# Side-chain changes in a globin minibinder

The target is a globin from Gammaproteobacteria.

Target sequence: MQISNAPGPKAYGQDDHSFQTAGGIDGIRQLVTDFYQQMDVIPDASHIRSLHPKDQEESIDKLARFLTGWMGGPSLYNEKYGRISIPAAHQHIDIGNAERDAWLGCMKQALDMQKSYPQDFRDYLMTQLTFPANMCRNRE

Starting binder: MEEKVKKLIKIVNEEIDEVDKVIDANYEKYKKWQHKPGGDQELYAAIAQMYINKIKSSEATKDKLFKLRSELEKLLQ

This is the structural model for those sequences.
């Protein structure tokens, strides 16, 4: 049954609603591009920036593909990079509360740059991104 | 004394690894149910929330292990 025009809003976490609200693959890639740009300029992010390669293209591709699936879109990370374990992928680098907070701060700035995103969607994403950000931590 | 503390840190790290495995497994279940298409979306959201609550509980356990490891590491300084 088609319900794309159904009255009443879907919750952002249901089906692919977040993915569509984010502007699909292209919108998410723009968000992630802006996110990594903020990582270059926010002083509190200098440590987490140093944990990434100078060339951001692979980092942007990985995060954009991850967020696409995370928001209910296609599983693009798995298609290119295989299955991810968020804790295992970060266990070789020191990530604590300060790095998590800097990561979320960069995302907050990037979300504020997305003029088409409703404010309640930006707030929703900030709350929800706390979970994968916490999964990256391996120290206080 | 130093060797005993290092052995305890190793045990704590092994427990952190086990908690991370639980988190990873529950995160896979969460993704599956949160974005499942069609059907009873309210039920799917409730099931997904159950898995996210397990992740939250496991993260709280991991935070305590981080604190314990930090205290043991202070004994080596």
């Amino acid at each position: 049954m088609q319900i794309s025009n159904a009255p009443g809003p879907k919750a952002y976490g249901q089906d692919d609603h977040s993915f569509q609200t984010a502007g699909g693959i292209d919108g998410i890639r723009q968000l992630v591009t802006d996110f990594y740009q903020q990582m270059d300029v926010i002083p509190d992010a200098s440590h987490i920036r140093s944990l990434h390669p100078k060339d951001q293209e692979e980092s942007i591709d990985k995060l954009a593909r991850f967020l696409t699936g995370w928001m209910g879109g296609p599983s693009l990370y798995n298609e290119k990079y295989g299955r991810i374990s968020i804790p295992a992928a970060h266990q070789h680098i020191d990530i604590g509360n300060a790095e998590r907070d800097a990561w979320l701060g960069c995302m907050k700035q990037a979300l504020d740059m997305q003029k088409s995103y409703p404010q309640d969607f930006r707030d929703y994403l900030m709350t929800q991104l706390t979970f994968p950000a916490n999964m990256c931590r391996n120290r206080e | 004394m130093e060797e005993k503390v290092k052995k305890l840190i190793k045990i704590v790290n092994e427990e952190i690894d086990e908690v991370d495995k639980v988190i990873d497994a529950n995160y896979e279940k969460y993704k599956k149910w949160q974005h499942k298409p069609g059907g009873d979306q309210e039920l799917y959201a409730a099931i997904a929330q159950m898995y996210i609550n397990k992740i939250k509980s496991s993260e709280a356990t991991k935070d305590k292990l981080f604190k314990l490891r930090s205290e043991l590491e202070k004994l080596l300084q």

All structures and binding outcomes here are computed, not measured.

## Trial 1: Phe66Leu

Q: What does Phe66Leu do in the binder's second helix?

A: Predicted affinity falls sharply, and the starting design remains the baseline. Phe66 rests against the target's Arg137, Asn138 and Arg139, while the leucine variant cannot be placed reliably on the target. This loop may need the broad face of an aromatic ring.

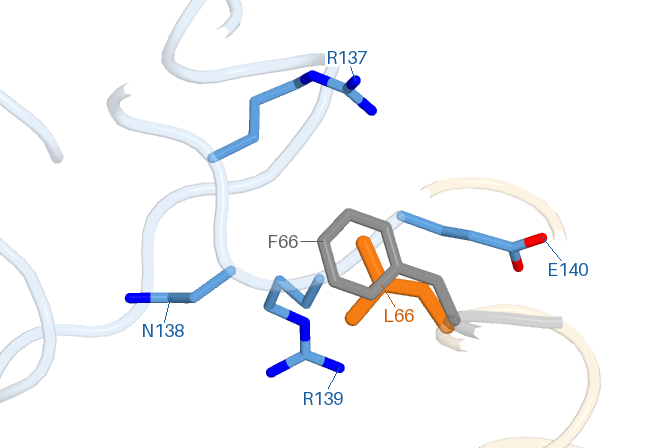
Phe66Leu laid onto the baseline pose, with the old side chain gray, the new one orange and target residues Arg137 to Glu140 blue. Only one of the repeated predictions is pictured each time, with dashes for its possible hydrogen bonds; the description keeps to bonds found in a majority of the models.

## Trial 2: Glu59Phe

Q: How does Glu59Phe fare, two turns earlier on that helix?

A: The calculation favors it, and Phe59 joins the baseline. Glu59 touches the target's Asn134 and forms a salt bridge with Arg137. Phenylalanine gives up the bridge but lies against Phe131, Asn134 and Met135. Covering this largely nonpolar patch probably outweighs the lost charge pair.

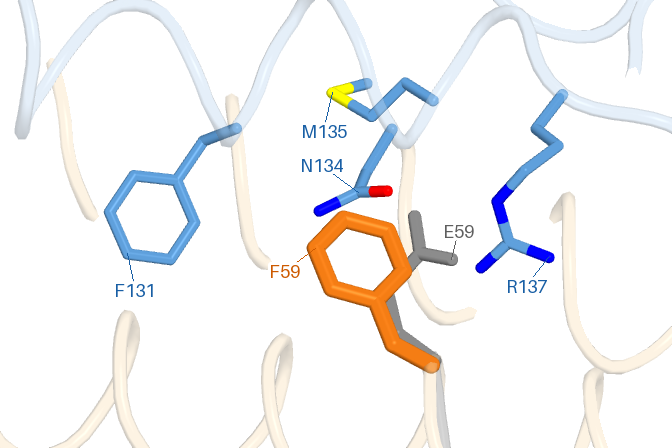
Glu59Phe with target Phe131, Asn134, Met135 and Arg137.

## Trial 3: Lys62Trp

Q: What happens with Lys62Trp, between those two binder positions?

A: It is strongly disfavored, so Lys62 stays. Lysine hydrogen-bonds to the backbone of target Arg137, whereas tryptophan leaves the binding arrangement uncertain. Its rigid rings may not fit where a slender, flexible chain does.

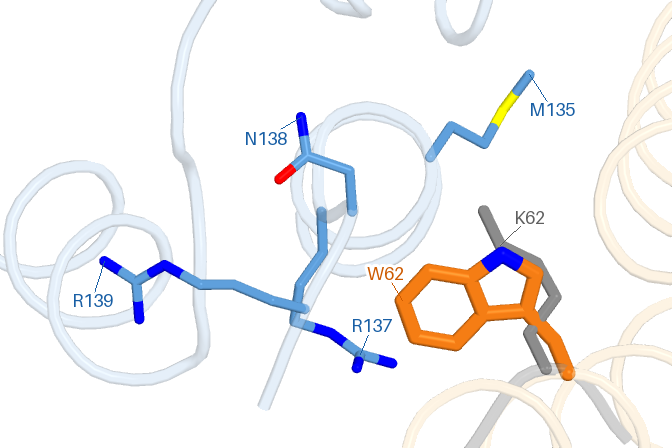
Lys62Trp laid onto the baseline pose, with target Met135, Arg137, Asn138 and Arg139.

## Trial 4: Phe66Tyr

Q: Phe66Tyr adds a hydroxyl to the binder's ring. What follows?

A: Predicted affinity falls, and the baseline keeps Phe66. Tyrosine still lies along target residues Arg137 to Arg139 and adds a hydrogen bond to the Arg137 backbone, but loses the contact phenylalanine makes with Glu140 in this baseline. The hydroxyl may shift the ring into a poorer fit.

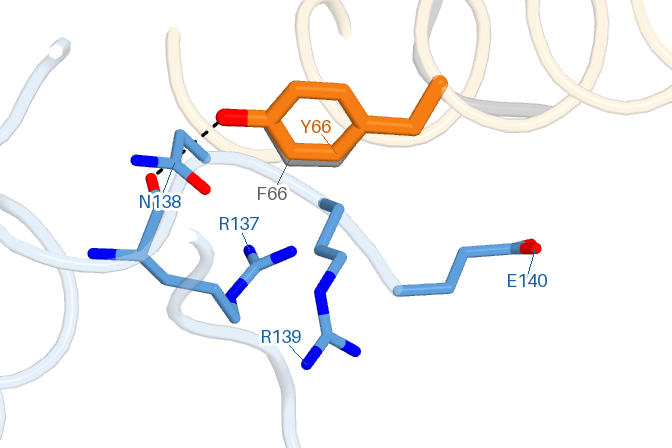
Phe66Tyr beside target residues Arg137 to Glu140.

## Trial 5: Asp63Thr

Q: How does the binder respond to Asp63Thr in its second helix?

A: The calculation disfavors the change, which is dropped. A salt bridge with target Arg137 becomes a hydrogen bond, and binder His35 gains a contact with target Gly13. A neutral hydroxyl is probably a poorer partner for arginine than a carboxylate is.

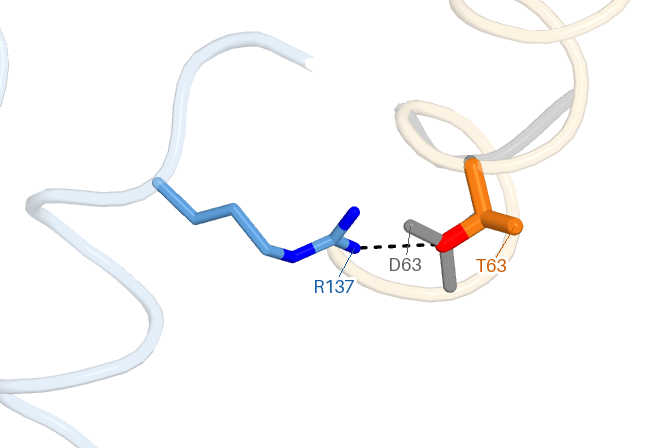
Asp63Thr with target Arg137.

## Trial 6: Lys31Leu

Q: What does Lys31Leu do in the binder's first helix?

A: Predicted affinity rises, making this the baseline. Lysine only grazes target Trp70, whereas leucine settles against it, plausibly because a branched hydrocarbon suits the indole surface. Elsewhere, binder Tyr27 gains contact with target Phe131, while binder His35 loses hydrogen bonds to the target backbone at Gly13 and Asp15.

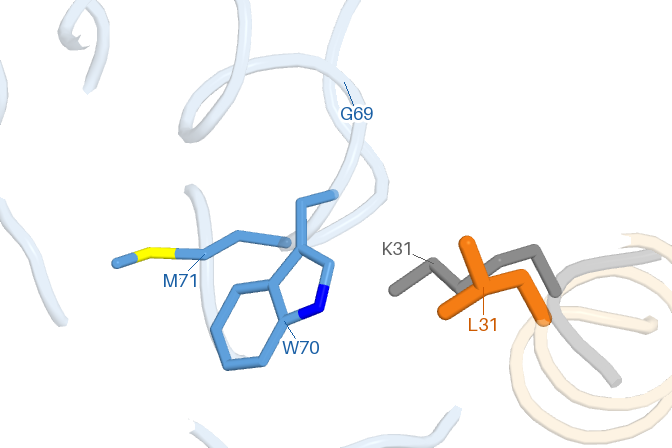
Lys31Leu with target Gly69, Trp70 and Met71.

## Trial 7: Phe59Tyr

Q: What comes of Phe59Tyr in the binder's second helix?

A: Predicted affinity falls steeply, so Phe59 stays. Tyrosine touches the same target residues, Phe131, Asn134 and Met135, and adds a hydrogen bond to the Phe131 backbone. Binder His35 also regains its bonds to target Gly13 and Asp15. These contacts do not explain the loss, though stripping water from the hydroxyl could be costly.

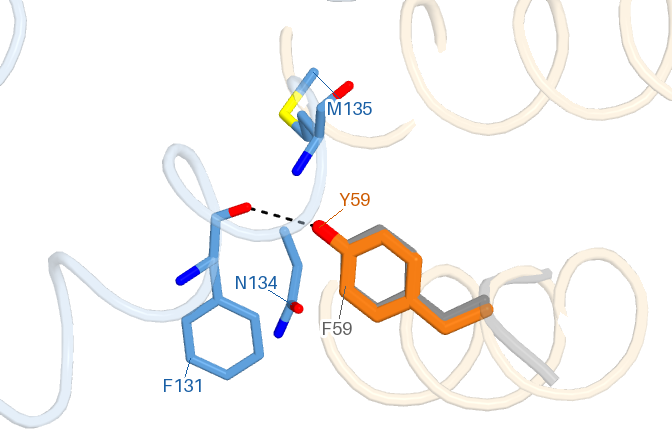
Phe59Tyr against target Phe131, Asn134 and Met135.

## Trial 8: Asp20Asn

Q: Asp20Asn removes a charge from the binder's first helix. What is the effect?

A: Predicted affinity is about the same, and Asp20 is retained. Both side chains sit against target Pro87, suggesting that this contact does not depend on charge.

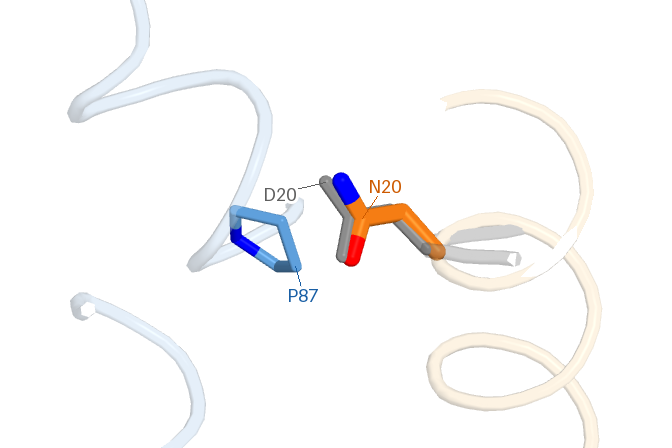
Asp20Asn with target Pro87.

## Trial 9: Leu31Arg

Q: How does the binder fare with Leu31Arg?

A: The change is disfavored, leaving Leu31 in place. Arginine keeps the contact with target Trp70 and hydrogen-bonds to its backbone, while binder His35 gains contacts with target Gly13. Since lysine and arginine both trail leucine, the site seems to prefer a nonpolar side chain to a long, charged one.

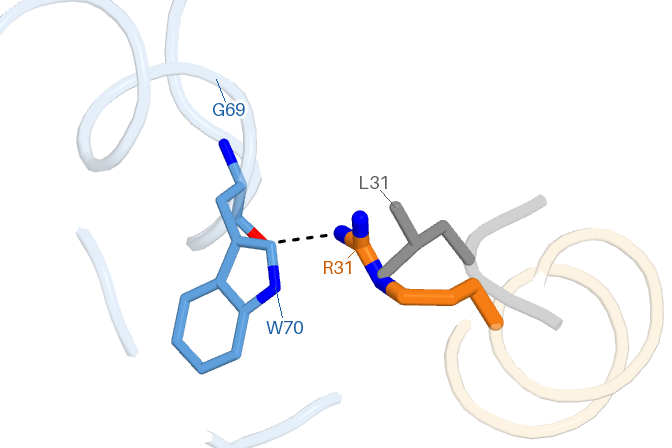
Leu31Arg beside target Gly69 and Trp70.

## Trial 10: Asp17Pro

Q: What happens when Asp17Pro puts proline in the binder's first helix?

A: Predicted affinity barely moves, and Asp17 stays. Aspartate only brushes target Gln91, and proline makes no consistent contact. The position appears peripheral, although proline's tendency to disrupt helices still warrants caution.

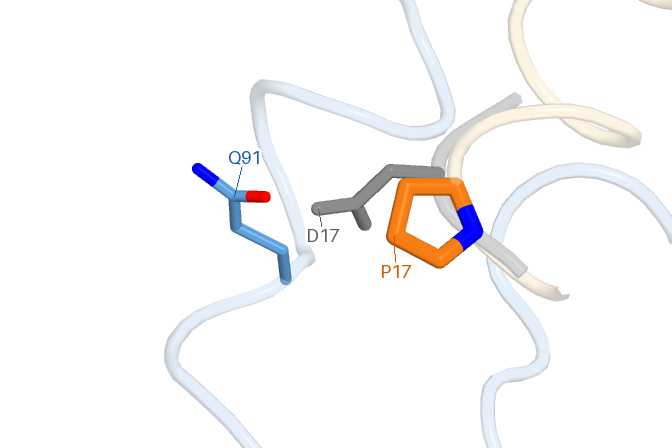
Asp17Pro with target Gln91.

## Trial 11: Lys62Arg

Q: Lys62Arg swaps one positive binder residue for another. What results?

A: Predicted affinity rises, and Arg62 enters the baseline. Lysine hydrogen-bonds to the target backbone at Arg137, and arginine also reaches it at Asn134 and Met135. Its additional donors appear to outweigh sitting near the positive charge of Arg137. Binder Asp24 also gains a salt bridge with target Arg83.

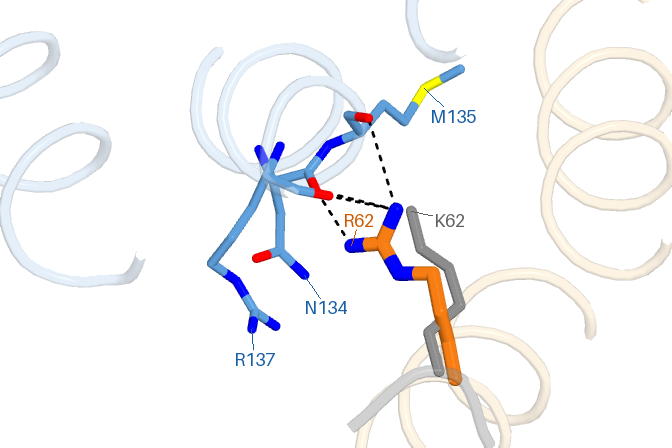
Lys62Arg with target Asn134, Met135 and Arg137.

## Trial 12: Asp20Pro

Q: What does Asp20Pro do in the binder's first helix?

A: The calculation disfavors it, so it is set aside. Contact with target Pro87 persists, but binder Asp17 loses a hydrogen bond to target Gln91, and binder Asp24 loses its bridge to target Arg83. Proline, which lacks a backbone amide hydrogen, may distort the helix here and displace those neighbors.

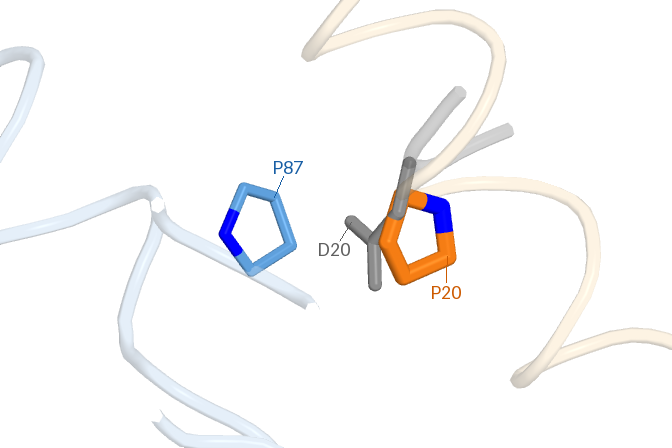
Asp20Pro beside target Pro87.

## Trial 13: Asp20Asn

Q: How does Asp20Asn fare now that the binder carries Arg62?

A: Predicted affinity again holds roughly level, and the baseline stands. Either residue touches target Pro87, consistent with their similar shapes.

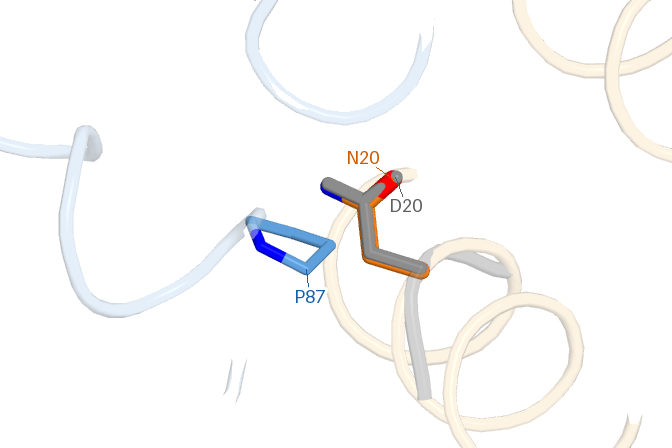
Asp20Asn next to target Pro87.

## Trial 14: Phe59Glu

Q: What if Phe59Glu restores the binder's starting residue?

A: Predicted affinity falls, and Phe59 is kept. The ring's contacts with target Phe131, Asn134 and Met135 shrink to a glancing touch on Asn134. Elsewhere, binder Asp24 meets target Met135, and binder Arg69 nears the like charge of target Arg139. The result supports the idea that this patch needs nonpolar cover.

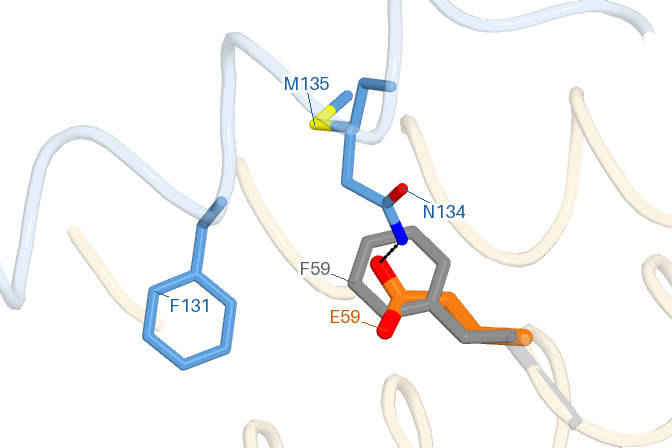
Phe59Glu with target Phe131, Asn134 and Met135.

## Trial 15: Ile55Val

Q: Ile55Val trims a side chain on the binder's second helix by one carbon. What happens?

A: The calculation favors it, and Val55 is carried forward. Both residues only skim target Phe131, so the contacts offer no explanation.

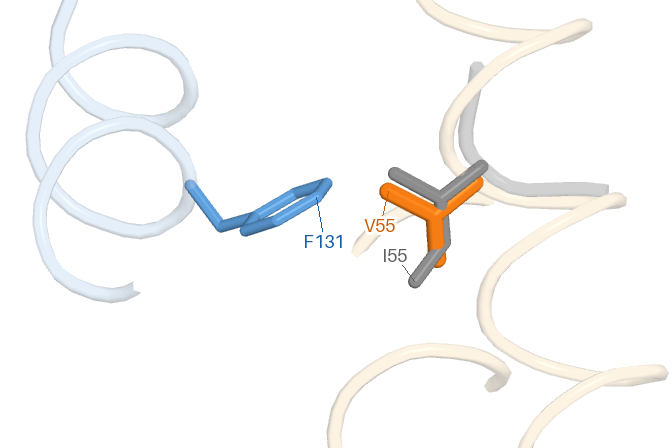
Ile55Val near target Phe131.

## Trial 16: Asp17Asn

Q: What is the effect of Asp17Asn on the binder's first helix?

A: Predicted affinity is essentially unchanged, so Asp17 remains. Its hydrogen bond to target Gln91 gives way to a faint contact, suggesting that the bond contributes little.

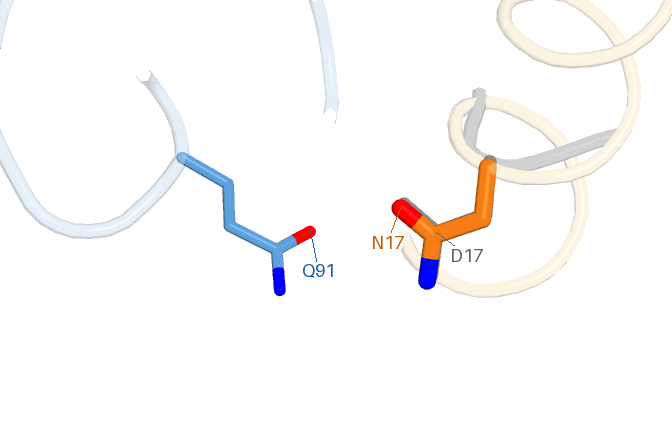
Asp17Asn with target Gln91.

## Lys31Leu, Ile55Val, Glu59Phe and Lys62Arg together

The best-ranked design carries these four changes, and its predicted affinity is far above the starting binder's. Its interface is modelled with confidence.

Final binder: MEEKVKKLIKIVNEEIDEVDKVIDANYEKYLKWQHKPGGDQELYAAIAQMYINKVKSSFATRDKLFKLRSELEKLLQ

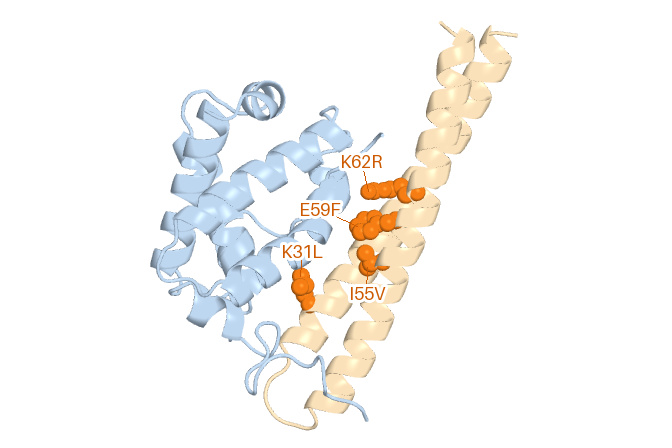
The final complex, with the target pale blue, the binder pale orange and the changed side chains as orange spheres.

## What this target wants from a binder

The predictions favor nonpolar side chains at three binder positions: Leu31 against target Trp70, Phe59 on the patch around target Phe131 and Met135, and Phe66 along the target loop from Arg137 to Arg139. They also favor two charged partners for target Arg137, with binder Arg62 bonding to its backbone and binder Asp63 pairing with its charge. Valine is preferred to isoleucine at binder position 55, for unclear reasons, while positions 17 and 20 tolerate losing their charge.

In the binder, the calculation disfavors lysine or arginine at 31, glutamate at 59, threonine at 63, tyrosine at 66 and proline at 20. Its largest penalties fall on tyrosine at 59, tryptophan at 62 and leucine at 66. At all three nonpolar positions, a polar replacement adds a hydrogen bond yet lowers predicted affinity, so the predictions favor a well-fitting hydrocarbon surface there over an extra bond.